# Editing a minibinder against a HicB family antitoxin

The target is a bacterial type II toxin-antitoxin system HicB family antitoxin.

Target sequence: MSRTLSSLRYAILISYSEIDQGWLADVPDLAHCTAFGHSPREALDELERALAAWMQAAKNESKPIPEPRARFDIDQR

Starting binder: NLLSLIAAALGLAGLAGANPSEMSPEEYEEYKRKLRERMRVYRSKSDEYDELVMEALVEFIADFPNASEAVAMINVKNMIRKKRREEARRKAAQ

Here is the predicted structure of the unmutated complex.
């Protein structure tokens, strides 16, 4: 029923931000789908909210939902 | 309407009601180019934080022009943090 990170098989990038003193989480395949928390777990919880908002925005524009295609390359960033 | 708020802040009366699904690819790229051009002007008049806020909003609304403010801000507030991190990494690499 609900569309969640675990049900959609997107890659997720979680990384520490020294400037924000906390953790950024984002879904590379979904532009602007990013979240922040004071722990990796909190960042993922916030990413669920960000994903829900992203999906609603895409639906309002009748945009197709991108397929999961992202790969992480350690030297890329 | 978030697009209307951005248009007012950037002096772009014609952006309200834009719908990317109704634009040709060429029209959509021109629309995005106009947003970026106006953002350049906005940056010259604003402090760094206001720049980052407006930049994130413009980027989000360029892809989701009809998003409500509430929906957009859930994503935009975190886009600002990502932009700050990217800026810091770029400066550290100089």

All structures and changes in binding described here come from computation, and none has been measured.

## Round 1. What does F64R + N66S + I74H do to the starting binder?

Predicted affinity decreases, and the model cannot place the variant reliably. Originally, the binder's loop residue F64 lies against the target's W54, A57, A58, E61 and K63, N66 hydrogen-bonds to target E61, and I74 in helix 4 rests on target A53. Replacing hydrophobic side chains with polar ones may be costly, but no edit is isolated.

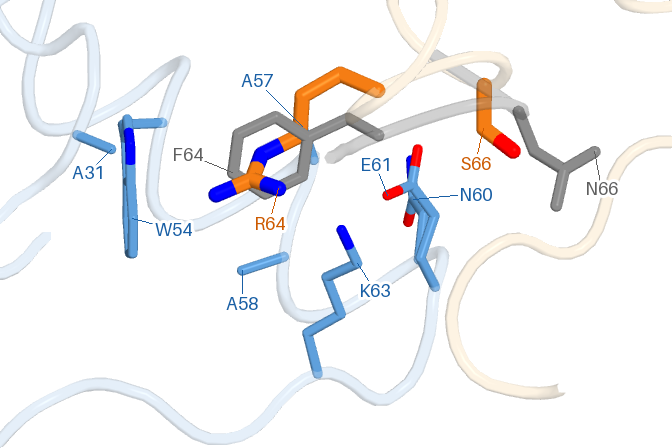
F64R + N66S near target W54, A57 and E61, with old side chains gray, new ones orange and target residues blue. In every panel, a dashed line is a polar contact in that particular model; the text follows the consensus of the predictions, so the two can differ.

## Round 2. Does the extra carbon of V71I matter in helix 4?

Predicted affinity hardly moves, so valine stays. Isoleucine keeps the contact with target A53 and reaches Q56, while hydrogen bonds to target H32 and S15 drop out elsewhere.

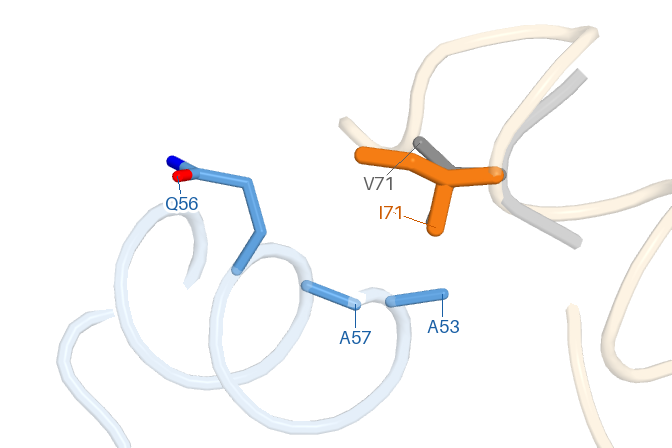
V71I beside target A53, Q56 and A57.

## Round 3. How does F64W + N78T + R85F fare?

The set is predicted to be tolerated, without gain, and is not kept. W64 still covers the target's W54, A57 and E61. In helix 4, T78 touches target T34 and A35 but lacks asparagine's hydrogen bond to the T34 backbone. F85 trades arginine's hydrogen bond to target S15 for packing along that strand.

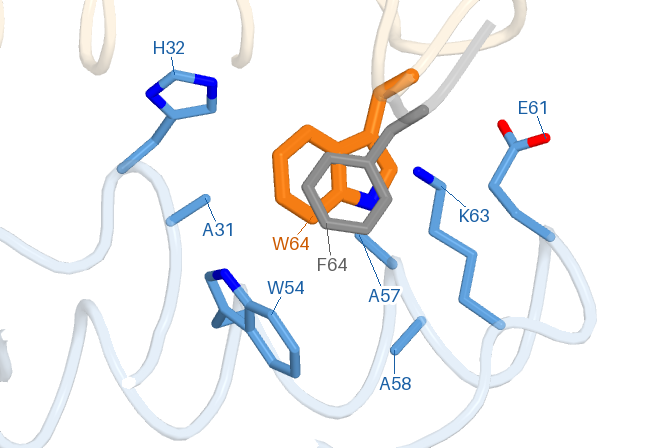
F64W among target W54, A57 and E61.

## Round 4. What follows from N66E + V71A + M79P?

This variant is less likely to bind, by the model, and has no dependable pose. E66 would put a negative charge by target E61, A71 offers target A53 less surface, and proline replaces a methionine that rested on target H32. Proline may also distort helix 4, though the effects cannot be separated.

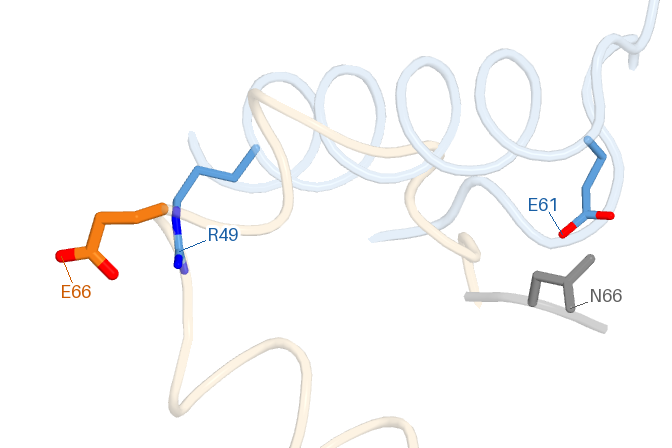
N66E with target R49 and E61.

## Round 5. And F64Y + R85W + R89A?

It scores level with the best design so far, which stands. Y64 retains only the target's A57 and E61, while W85 lies along target S15, S17 and L24 and hydrogen-bonds to the Y16 backbone. Position 89 has no lasting contact before or after. Large aromatics seem acceptable at 64 and 85.

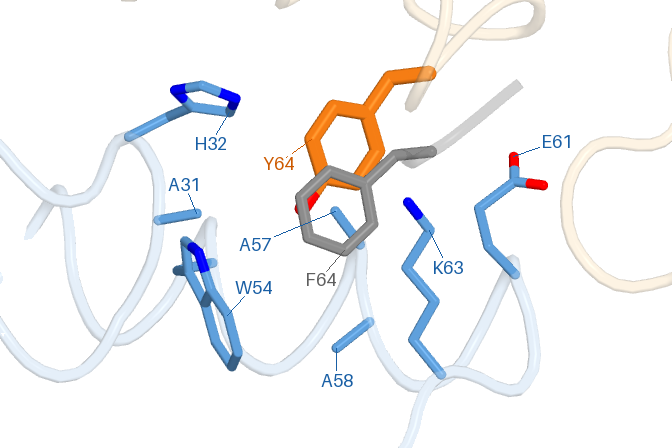
F64Y near target W54, A57 and E61.

## Round 6. What happens with D63S in helix 3?

The edit is predicted to weaken binding, and the pose becomes uncertain. Aspartate hydrogen-bonds to the target's H32 and forms a salt bridge with its K63. Serine, shorter and uncharged, probably cannot serve both.

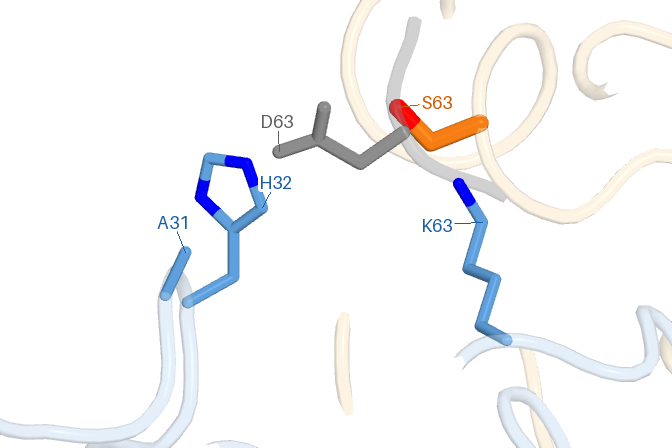
D63S beside target H32 and K63.

## Round 7. Does the picture change with D63S + P65L + A88G?

Again predicted affinity falls, with no settled placement. The binder's P65 had touched target E61, and its A88 target I19. Since D63S scores lower by itself, this says little about the other edits.

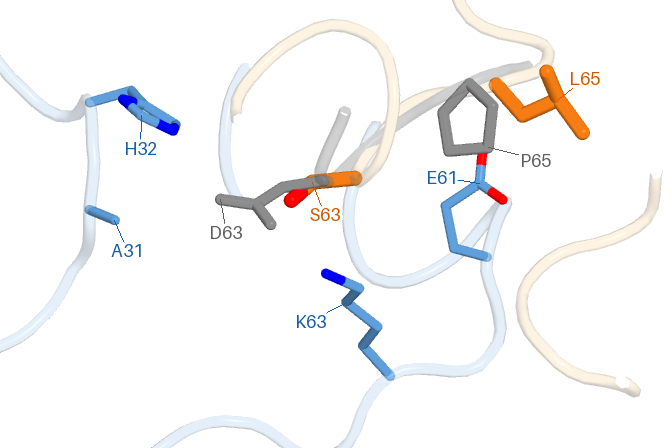
D63S + P65L near target H32, E61 and K63.

## Round 8. What does a lysine bring in the loop edit S21K?

Predicted binding is essentially unchanged, and the edit is dropped. Serine only grazes target E61, whereas lysine reaches target S62 and hydrogen-bonds to its backbone. Lost polar contacts with target H32, D20 and S15 may offset that.

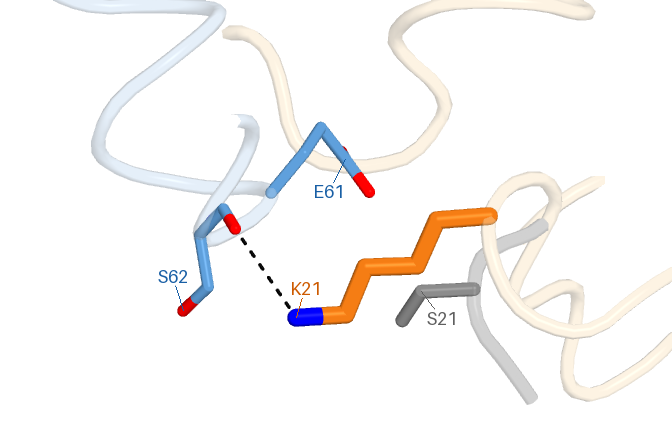
S21K with target E61 and S62.

## Round 9. What about reversing a charge with D63R?

This is predicted to be damaging, and no clear pose emerges. Arginine puts a positive charge where aspartate paired with the target's K63. Together with D63S, it suggests that this spot prefers an acidic side chain.

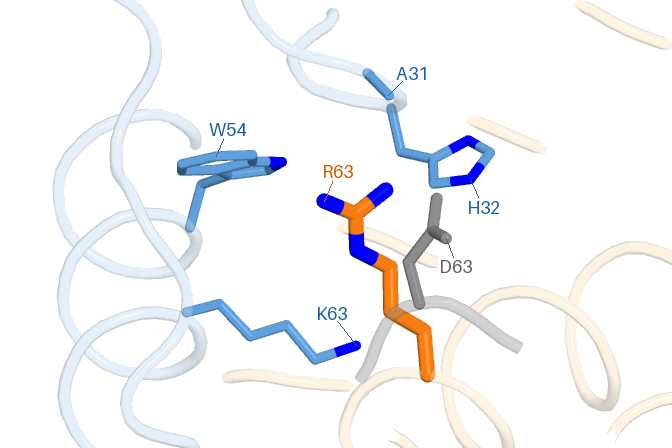
D63R near target H32, W54 and K63.

## Round 10. Does adding a hydroxyl with A67S matter?

The variant scores below the best design so far and cannot be docked with confidence. This loop alanine only brushes the target's A57 and E61, so its contacts do not explain the drop.

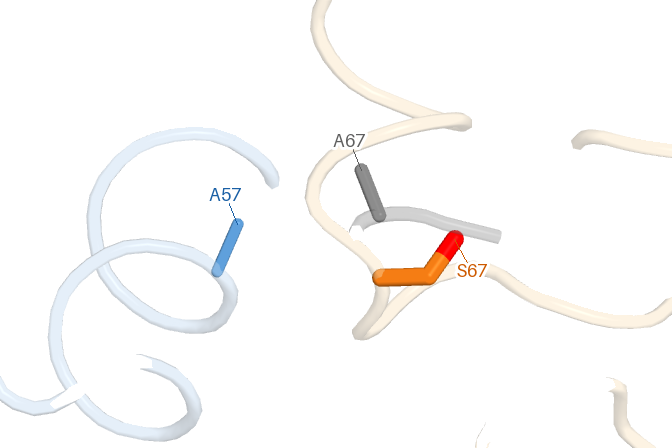
A67S beside target A57.

## Round 11. What if E59Q removes a charge from helix 3?

The swap is predicted to be tolerated but brings no advantage, so it is left behind. Glutamine rests against target H32, replacing a backbone hydrogen bond to that residue. The charge appears dispensable.

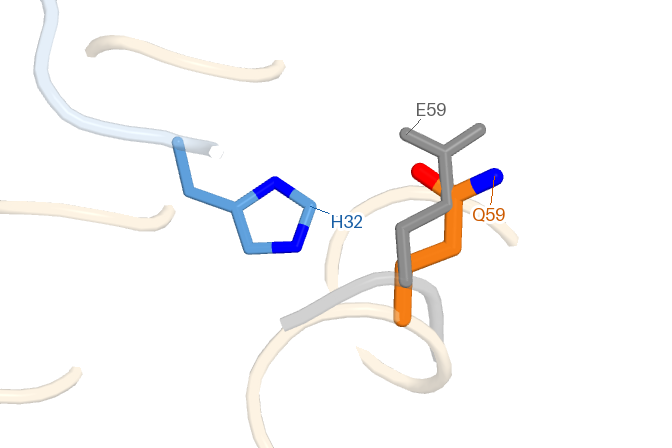
E59Q next to target H32.

## Round 12. What comes of removing a side chain with N78G?

Predicted affinity increases greatly, and this becomes the best design so far. Asparagine sat against the target's T34 and A35 and hydrogen-bonded to the T34 backbone. Glycine hardly touches them, while the binder's R84 gains packing on target I19 and D20.

Glycine usually destabilizes a helix, but here it may let helix 4 settle more comfortably against the target's strands. If so, room is worth more than the hydrogen bond.

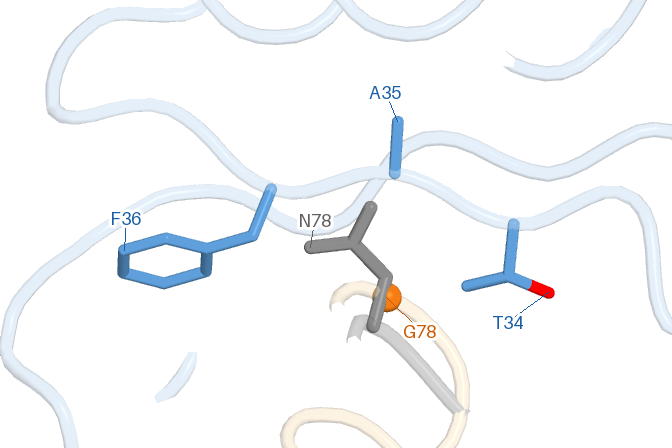
N78G facing target T34, A35 and F36.

## Round 13. With G78 in place, how does F64H fare?

It is far less likely to bind, by the model, which finds no reliable pose. Histidine is smaller and more polar than phenylalanine, and probably suits the patch of target W54, A57 and A58 poorly. Tryptophan and tyrosine were tolerated in earlier combinations, so a large nonpolar face seems to be what counts.

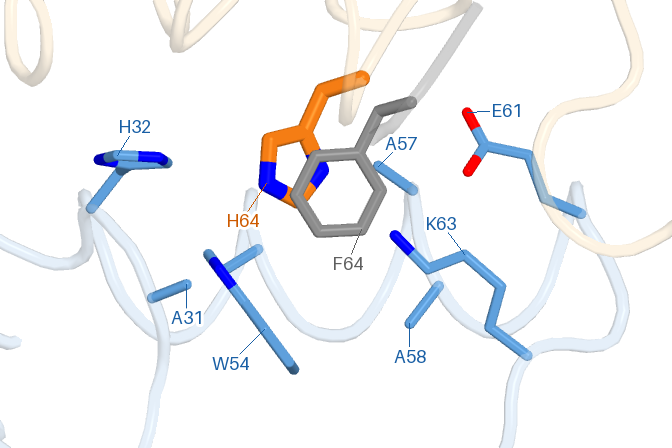
F64H among target W54, A57 and A58.

## Round 14. What is the effect of F60Y + N66D + R81K?

Predicted affinity holds steady, and none of these edits is adopted. Y60 in helix 3 keeps target H32 but leaves A57. D66 preserves the backbone hydrogen bond to target E61, though it brings like charges together. In helix 4, K81 reproduces arginine's salt bridge to target D20 and its packing on F36.

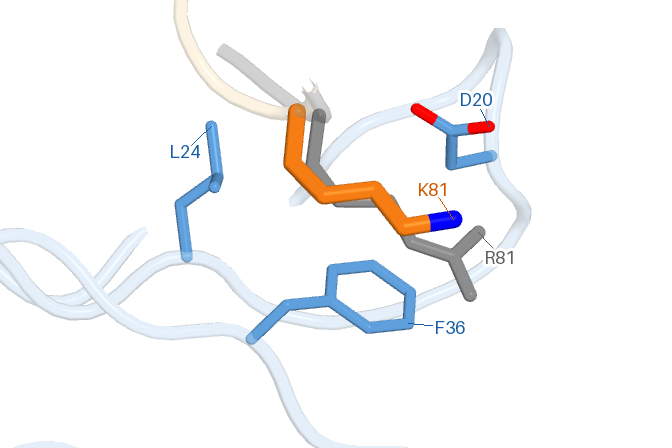
R81K with target D20, L24 and F36.

## Round 15. Where does N66Y + G78Y + R85S lead?

The set is predicted to weaken binding sharply. Y66 loses the side-chain hydrogen bond to target E61, and S85 gives up those to target S15 and Y16. Y78 lies across target T34, A35 and F36 and hydrogen-bonds to E46. Given round 12, its bulk is a plausible cause despite the added contacts, though it is not tested alone.

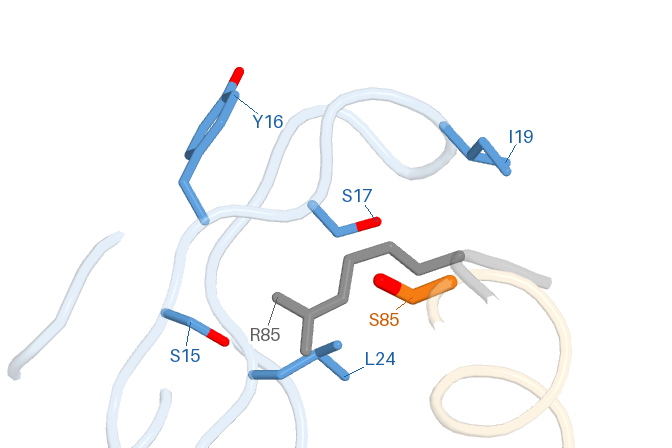
R85S near target S15, Y16, S17 and L24.

## Round 16. How does a ring do in helix 4, with K82Y?

Predicted affinity decreases. Lysine lies against the target's L24 and T34, whereas tyrosine only skims L24. A flexible, positive chain probably fits better here, near the acidic target D26 with which it paired in the starting design.

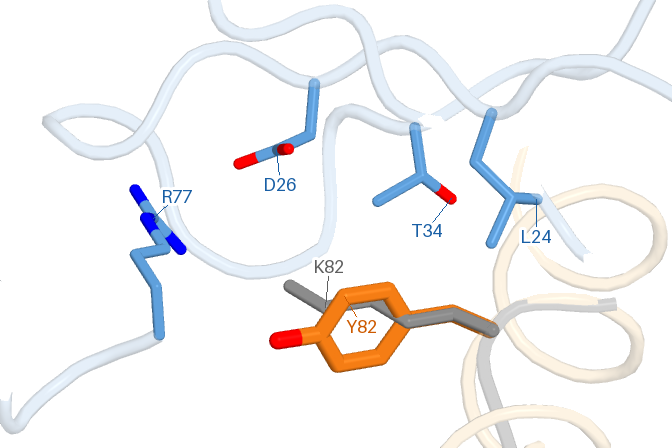
K82Y near target L24, D26 and T34.

## Round 17. What does E59P + I74K + N75Q produce?

It scores far below the best design so far. P59 loses the backbone hydrogen bond to target H32 and may strain helix 3. K74 exchanges packing on target R49 and A53 for a salt bridge to E46. Q75 still hydrogen-bonds to the target's A50 backbone, but no longer to that of H32. Any of these could contribute.

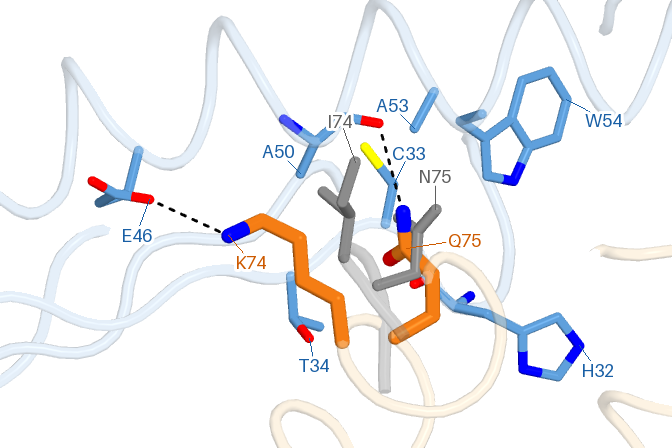
I74K + N75Q near target H32, E46, A50 and A53.

## Round 18. How does E51D + R84K + R85S compare?

The combination is predicted to be advantageous, and all three edits are carried forward. Position 51 in helix 3 makes no persistent target contact either way. K84 keeps the salt bridge to target D20 and the packing on I19, while S85 largely withdraws from the target's strands.

Elsewhere, the binder's N66 and N75 gain hydrogen bonds to target N60 and W54, respectively, and its D63 loses some contact. The binder may be seating differently, but no single edit can be credited. Still, R85S seems unlikely to explain round 15 by itself.

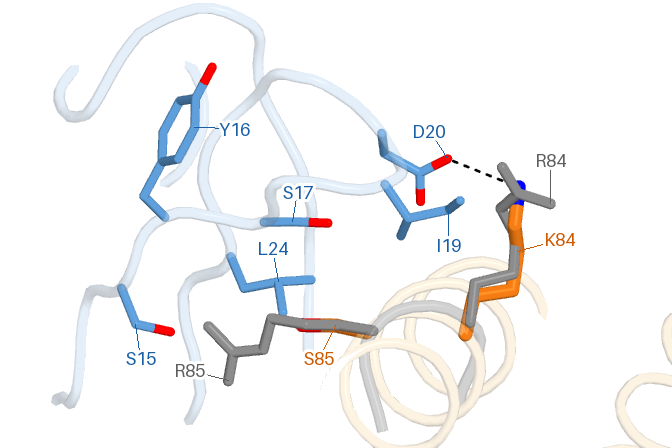
R84K + R85S near target S17, I19, D20 and L24.

## Round 19. What happens with E59K + R81L + K82H?

Predicted affinity drops steeply, and the model cannot settle on a complex. E59 was only lightly touching target H32, but R81 and K82 formed salt bridges with target D20 and D26. Losing those pairings is a likely, though unisolated, cause.

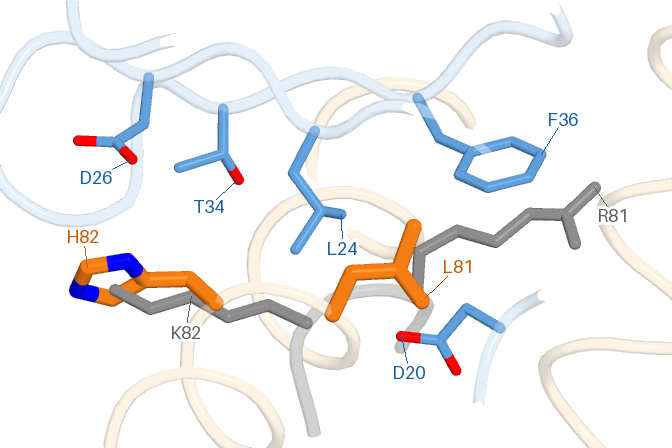
R81L + K82H near target D20, D26 and F36.

## What does this target want from a binder?

The best design overall comes from round 18 and carries E51D + N78G + R84K + R85S. It scores far above the start, with a confidently predicted interface.

Final binder: NLLSLIAAALGLAGLAGANPSEMSPEEYEEYKRKLRERMRVYRSKSDEYDDLVMEALVEFIADFPNASEAVAMINVKGMIRKKKSEEARRKAAQ

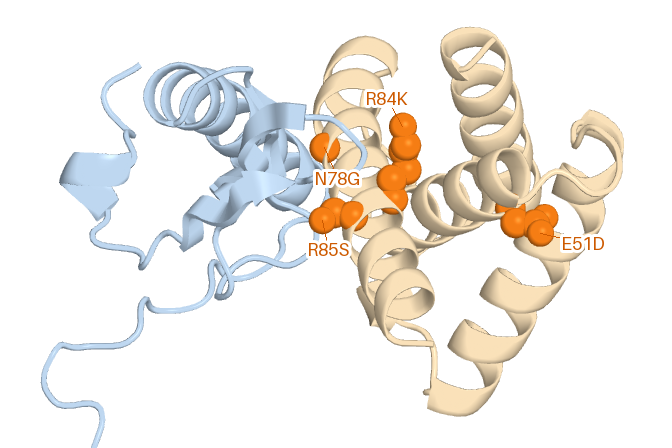
The final complex, with the target pale blue, the binder pale orange and side chains that differ from the start as orange spheres.

Against the target's helix, the predictions favor a large hydrophobic ring at binder position 64, covering W54, A57 and A58, and aliphatic side chains at 71 and 74 over A53. The binder's N66 and N75 supply hydrogen bonds, to target E61 and to the A50 and W54 backbone respectively. Around target H32, the modelled binder keeps F60, M79 and an aspartate at 63.

Against the target's strands, the clearest predicted gain comes from glycine at binder position 78. Beyond it, the predictions favor positive side chains at 81 and 84 for target D20, and lysine at 82 for target D26. Position 85 accepts varied side chains.

They disfavor serine or arginine at 63, histidine at 64, serine at 67 and tyrosine at 82. On weaker evidence from combined edits, they also argue against bulk at 78, polar replacements at 74, prolines within the helices and loss of the positive charges at 81 and 82.